A binder of the UPF0201 protein MA_4659, from Methanosarcinaceae, faces a chemically mixed site. Helices present both amide and hydrophobic side chains, while the neighbouring loops combine prolines, charged groups and exposed backbone. The problem is to cover the nonpolar surface while supplying partners for polar groups that lose their water.

Target sequence: MWSRFMINVKVSAAVYPTEDPEKVTKAISVLFTGIELQKEPLDAAESEKRVSPAFRLTGEGGLDLLFTLHGLIRREAIIDSIRNKVFSKGLSSEGLLVRFLLNKQAAFVGIPSVPAEEEPLGSIEVVIRTDSPEEMEKLFEWLLPLTEEGVPVVEVEMDYVERG

Starting design, a 90-residue minibinder: MSKKKKKKRKKKKKRLIALLKFVEEELDDLMEANAKNQPPEYREDLKALKKRAKKVRKKLKKISGDDEGIEELFEEAKWAGAILFLIKPA

The predicted pose of the binder on its target:
């Protein structure tokens, strides 16, 4: 069974009462081409906030959901910005989960941008899970490689990550 | 830092401050509008967005033109100035 290794990508964002759900949908879909989004209820922590969303939009898929983002983070030269967030707070102790945020307003106009701090109406959340640390390392080599002056030193193809 | 680069940063700083003041004023207008079809939490969202825009504008006013973090703040201010992009039509 040589195709048993699956990377899971989950993307979500809150939709607040002032926000247009169609515009938040567009913000996500521009960065994660082909994603299918569903409304999900709030968790308990979100529902208890003074400023709370109406619902969350969530989608899941495989590595192919990251294809557009892969190119855009190179165009915007933000690989290191994402790496810095991941290695400070966004990587689990076992190396099987990585999490980072993208600005909703920037995404709406097709630009991935790492928020400076927590945004009052939330951000796009990206959570990626692998079955092993080795798969996570291959994912990093493809998506978030080491750079020199913002440019990847070595690029690998997407199928390198898929061949598990 | 070159004289040309310092002048360019000062001009961009002024432009971003003006943008954030405009956004804050638009949010005030929205808070005063009588919007019958809006959820009851609408005003609280607008207050939070105004607080964010104001916080970034104050950071811009304080930062020195030769501060190493000024370009990151400019990027933050650009997207703080875009907070109206996702709001429902008036």

All structures and binding effects described here are computed, not measured.

Initially, the binder's second helix lies against the target loops around T18 and L121. Its third helix sets W79, A82, F85 and L86 against the target helix bearing Q105, F108 and V109, and its terminal loop meets target residues from P17 to K23. Each trial modifies the template, meaning the best design so far.

## Trial 1: E44D and L49H

According to the prediction, the E44D/L49H variant binds the target worse than the template. On the second helix, L49 rests against target L121; histidine keeps that contact, reaches target P120 and hydrogen-bonds to target T18. Position 44 only grazes the target in either form. Elsewhere, binder D45 leaves target L121 and binder R52 loses its salt bridge to target E117. The new contacts may not repay these losses or the burial of a polar ring, but neither replacement is tested alone. Both are dropped.

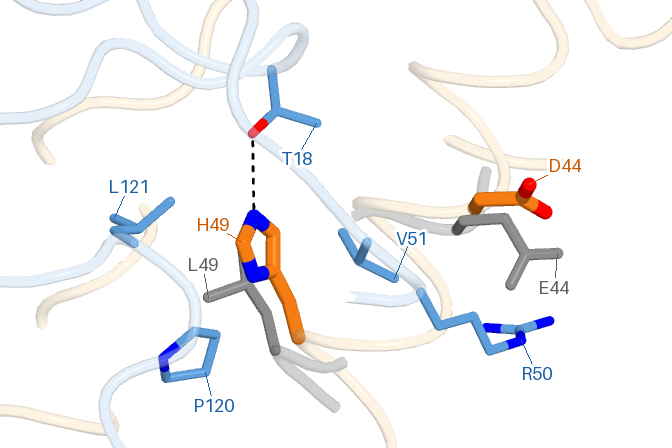
L49H and E44D near target T18, R50, V51, P120 and L121, with old side chains gray, new ones orange and target residues blue. In every panel, a dashed line is a polar contact in that particular model; the discussion ignores those that don't recur across predictions.

## Trial 2: K55H and I87D

Relative to the template, K55H with I87D is predicted to make a far poorer binder. K55, on the second helix, pairs with target E117, and the backbone of loop residue I87 hydrogen-bonds to target K23. The variant cannot be placed reliably, so its contacts are unknown. Removing a cation and adding a carboxylate plausibly suits these acidic target loops poorly. The template stands.

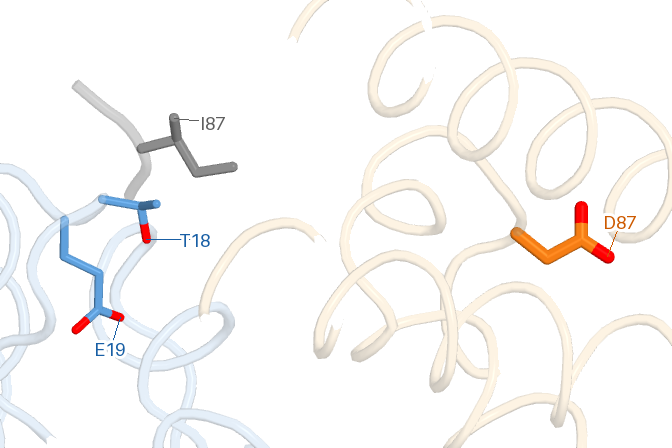
I87D near target T18 and E19, with the variant laid onto the earlier design's pose.

## Trial 3: A82I and I87T

Variant A82I/I87T shows a large loss in computed affinity. In the template, the small A82 fits against target Q105. Isoleucine could crowd that spot, while threonine makes binder position 87 smaller and more polar. No dependable bound arrangement emerges to distinguish these explanations, and neither replacement is kept.

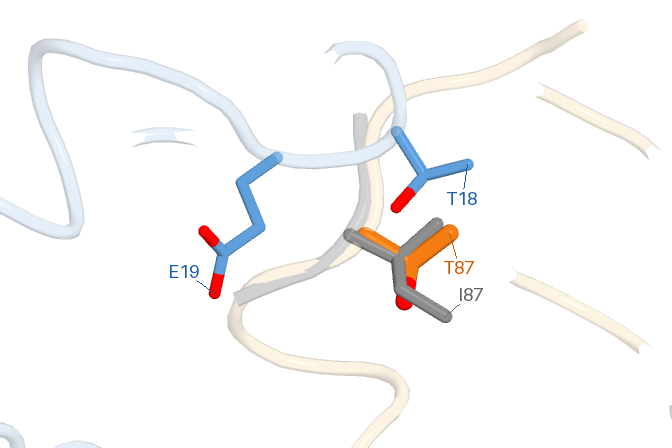
I87T beside target T18 and E19.

## Trial 4: P39V and E75M

In terms of predicted binding, P39V with E75M makes the binder far inferior to the template. Loop position 39 has no stable contact before or after, and E75, on the third helix, only brushes target S113, while methionine finds no lasting partner. The contacts do not explain the loss, although removing proline might loosen the binder's loop. The pair is discarded.

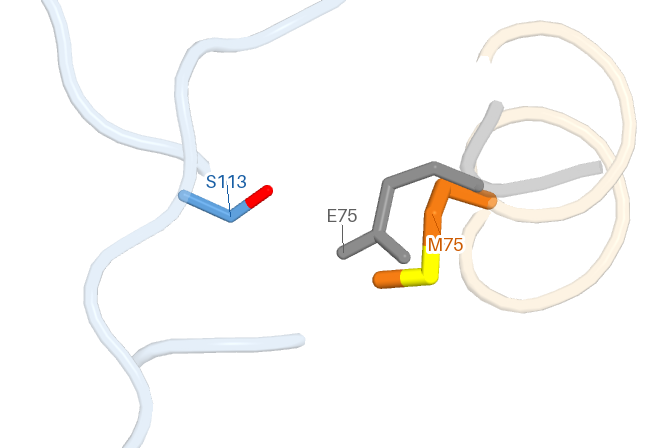
E75M beside target S113.

## Trial 5: P89D

The modelled binding of P89D is better than that of the template. P89, in the terminal loop, lies at the edge of contact with target D20, and the aspartate holds no steady contact at all. Farther away, the backbone of binder W79 gains a hydrogen bond to target Q105. The benefit may therefore be indirect, perhaps because a less constrained loop lets the third helix settle differently. P89D enters the template.

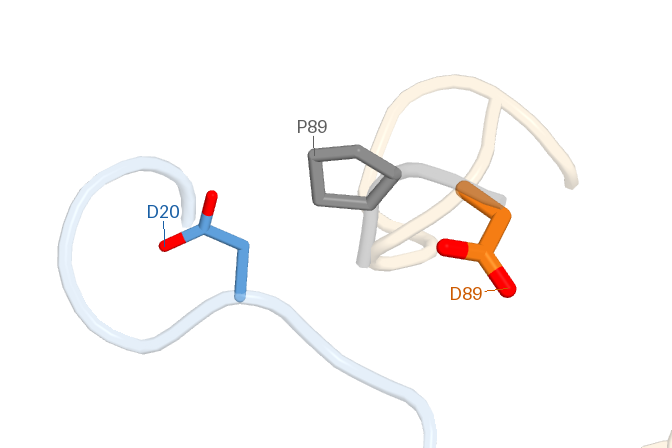
P89D beside target D20.

## Trial 6: E76D and L86M

The prediction has the E76D/L86M variant binding worse than the template. Both positions lie on the third helix, and either acid at 76 rests on target A116. Methionine preserves the backbone hydrogen bond from position 86 to target D20 and the packing against target K23, K104, Q105 and F108, adding V24. Binder K88, however, loses its packing against target T18. The longer side chain may shift the adjoining loop. Neither replacement is retained.

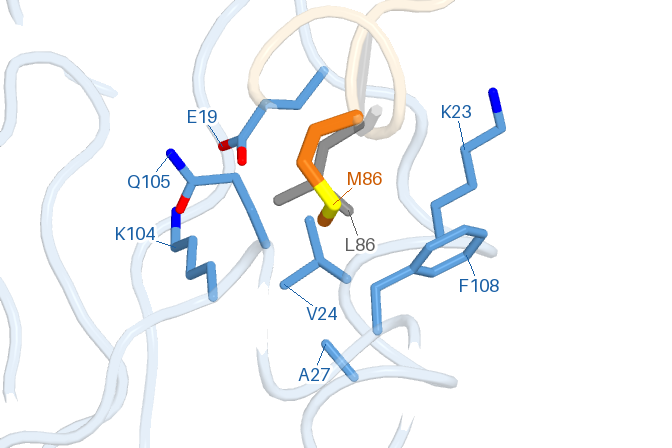
L86M among target E19, K23, V24, A27, K104, Q105 and F108.

## Trial 7: L86M

Compared with the template, L86M alone yields a far poorer predicted binder. Methionine again reaches target V24 and keeps the backbone bond to target D20, but here loses target K104. Branched leucine probably fills this recess better than a flexible chain that must be ordered on binding. Methionine is thus sufficient for a loss, and E76D may have softened it in the preceding trial. L86 stays.

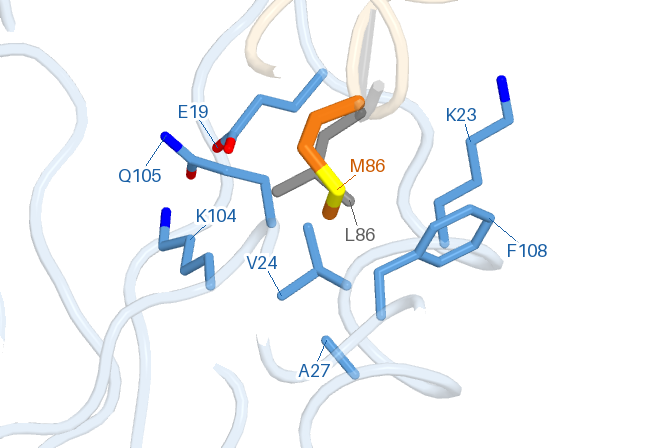
L86M as a single replacement, among target E19, K23, V24, A27, K104, Q105 and F108.

## Trial 8: A82V

For A82V, the calculation gives a large loss in affinity. Although valine is bigger than alanine, it makes less contact with target Q105, and the backbone bond from binder W79 to that residue disappears. A new salt bridge between binder D89 and target K23 does not compensate. A β-branched side chain probably prevents the third helix from seating closely, and the template keeps alanine.

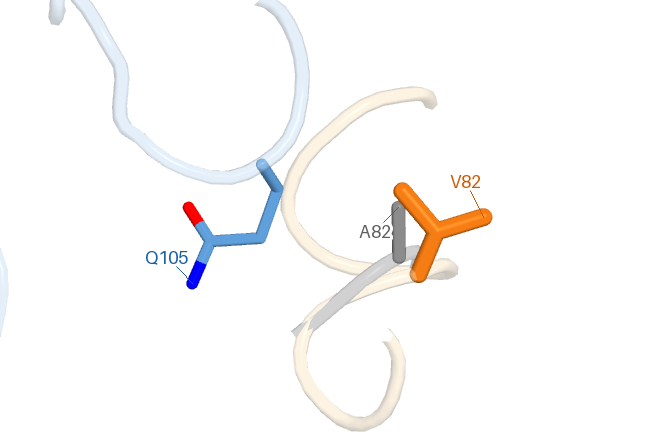
A82V beside target Q105.

## Trial 9: D45N and R52Y

In binding the target, D45N with R52Y is expected to make the binder superior to the template. On the second helix, N45 retains aspartate's hydrogen bonds to the backbone and side chain of target T18, and trades contact with target L121 for P17 and V51. Y52 rests on target P120, as arginine does, and also on E118. Binder L49, I83 and L86 gain packing, although the hydrogen bonds from binder W79 to target S113 and from binder F85 to target K23 lapse.

A neutral amide may be cheaper to bury than a carboxylate, and an aromatic ring suits a proline surface. Their contributions cannot be separated, and both join P89D in the template.

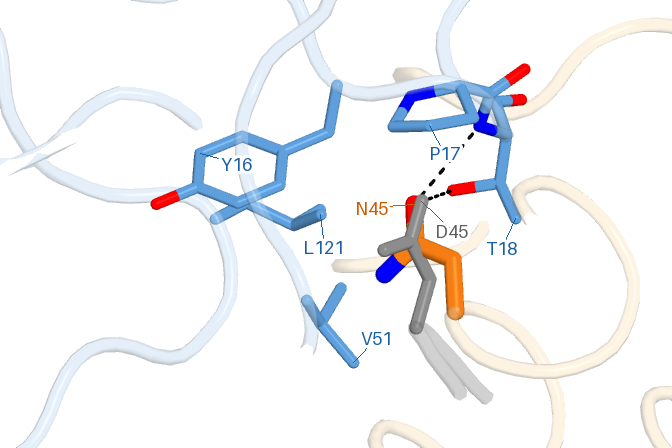
D45N among target Y16, P17, T18, V51 and L121.

## Trial 10: E44Y and I87S

Predicted binding for E44Y with I87S is far worse than that of the template. Tyrosine cannot reproduce the salt bridge from E44 to target R50, and serine lacks the hydrocarbon that I87 now lays against target T18. The variant's placement is too uncertain to assign contacts. All three variants with a polar residue at 87 share this behaviour, which implicates that position, though each carries a second replacement. The template is unchanged.

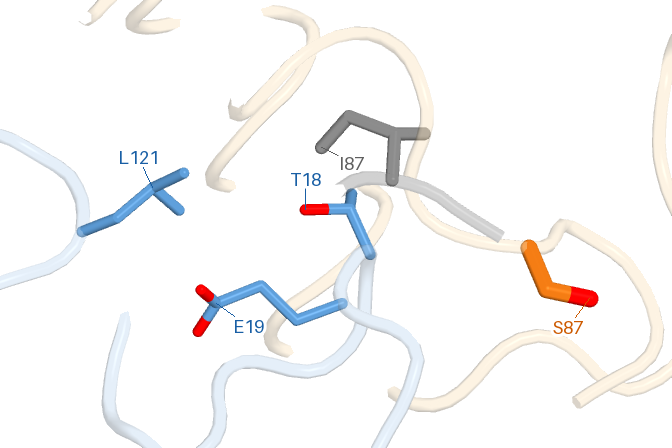
I87S near target T18, E19 and L121, with the variant superimposed on the earlier design's pose.

## Trial 11: Y52H

By the prediction, Y52H binds about as well as the template. Histidine stays against target P120 but gives up E118, and binder L86 loses contact with target E19. A smaller ring over the proline appears to suffice. With no clear gain, tyrosine remains.

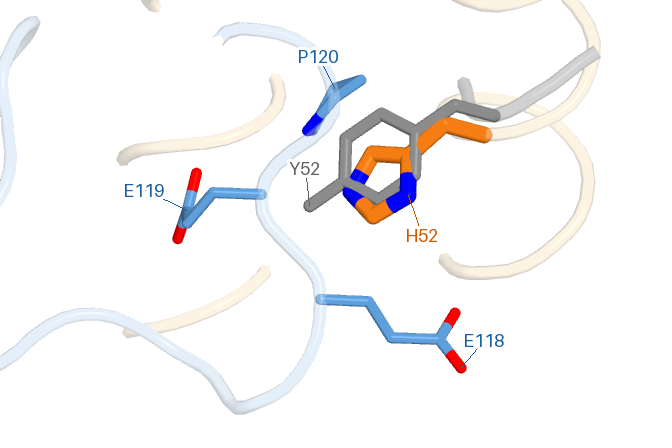
Y52H beside target E118, E119 and P120.

## Trial 12: E44N and I83R

Relative to the template, E44N with I83R gives a far poorer binder in the model. At 44, the salt bridge to target R50 becomes a hydrogen bond. On the third helix, I83 touches target Q105 and L121; arginine leaves L121 for P120 and pairs with target E119. Meanwhile binder N45 loses both hydrogen bonds to target T18 and its contact with V51. The new ion pair seems a poor exchange for this disturbance, and both replacements are set aside.

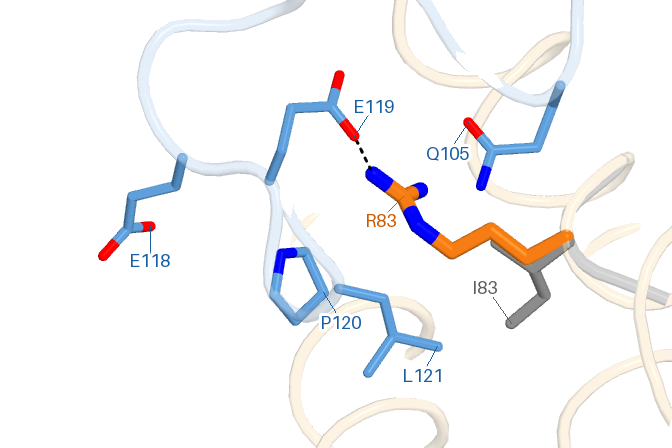
I83R among target Q105, E118, E119, P120 and L121.

## Trial 13: L49F and K88Q

Variant L49F/K88Q registers a large drop in predicted affinity. Phenylalanine touches the same target residues as L49, namely T18, P120 and L121. In the terminal loop, Q88 keeps the backbone pairing with target T18 but loses lysine's packing there and its hydrogen bond to the backbone of target P17. Binder N45 again loses both bonds to T18, and binder I87 no longer rests on it. Either the bulkier ring or the missing lysine could unsettle this cluster. Neither replacement is carried forward.

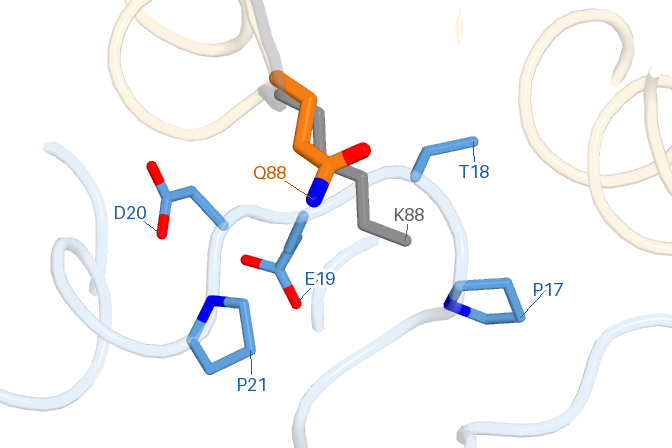
K88Q beside target P17, T18, E19, D20 and P21.

## Trial 14: D89Q

In computed binding, D89Q leaves the binder roughly on par with the template. D89 forms a salt bridge with target K23 in the current template, whereas glutamine scarcely reaches it. This peripheral ion pair apparently adds little, which suggests that the earlier gain at 89 comes more from removing proline than from adding charge. D89 is retained.

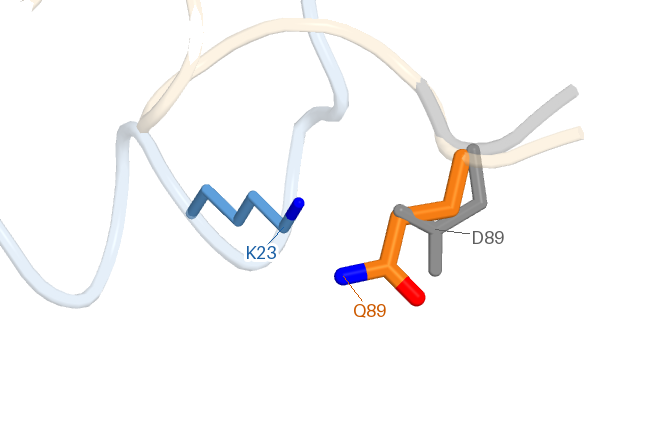
D89Q beside target K23.

## Trial 15: A48V

The expected affinity of A48V is about equal to that of the template. On the second helix, alanine skims target V51, and valine adds only a glancing contact with target P120. Binder E75 gains a hydrogen bond to target S113, while binder D89 loses its salt bridge. Position 48 seems to have room for a branch without burying it usefully. Alanine stays.

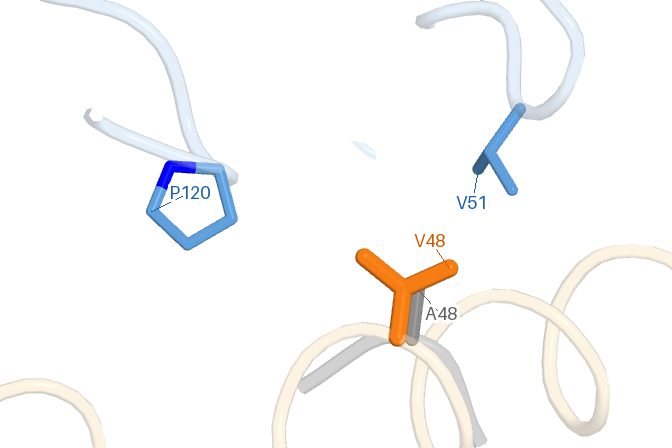
A48V near target V51 and P120.

## Trial 16: E44D and E75Y

According to the prediction, the E44D/E75Y variant binds much as the template does. The shorter acid at 44 loses the salt bridge to target R50, while Y75 lies against target S113 and hydrogen-bonds to it, where glutamate makes only marginal contact. The effects may cancel, or both may be small. Neither replacement is adopted.

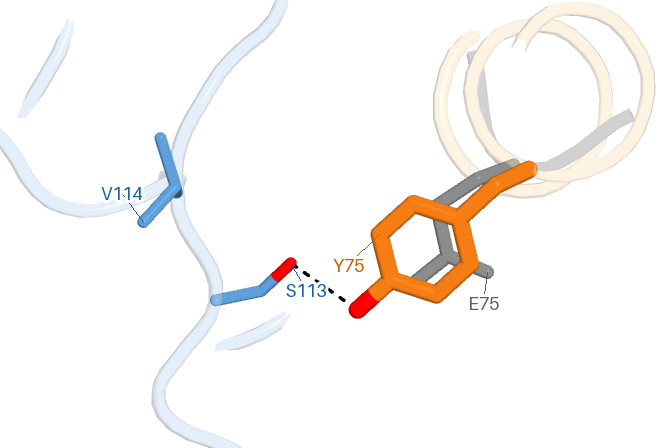
E75Y beside target S113 and V114.

## The resulting design and the site's preferences

The best design is that of trial 9, carrying D45N, R52Y and P89D. It is predicted to bind far better than the starting design, and its interface is modelled with confidence.

Final sequence: MSKKKKKKRKKKKKRLIALLKFVEEELDDLMEANAKNQPPEYRENLKALKKYAKKVRKKLKKISGDDEGIEELFEEAKWAGAILFLIKDA

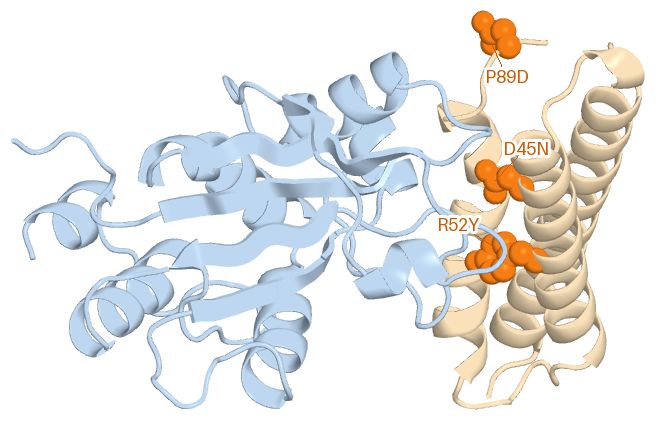
The final complex, with the target pale blue, the binder pale orange and the side chains introduced by D45N, R52Y and P89D as orange spheres.

The predictions favor a binder that holds two regions together. Against the target helix around Q105, the preferred surface has aromatic W79 and F85, neither varied here, a small alanine at 82, leucine at 86 and probably a nonpolar side chain at 83. Around target T18, it has a hydrogen-bonding amide at 45, aliphatic residues at 49 and 87, and lysine at 88, although these assignments rest on paired replacements. At the rim, tyrosine or histidine at binder position 52 covers target P120, and aspartate or glutamine serves in place of proline at binder position 89.

The predictions disfavor β-branched bulk at binder position 82, methionine at 86, polar residues at 87, and combinations that break the hydrogen bonds from position 45 to target T18. Preserving the close fit around target T18 and Q105 appears to be worth more than adding a peripheral salt bridge.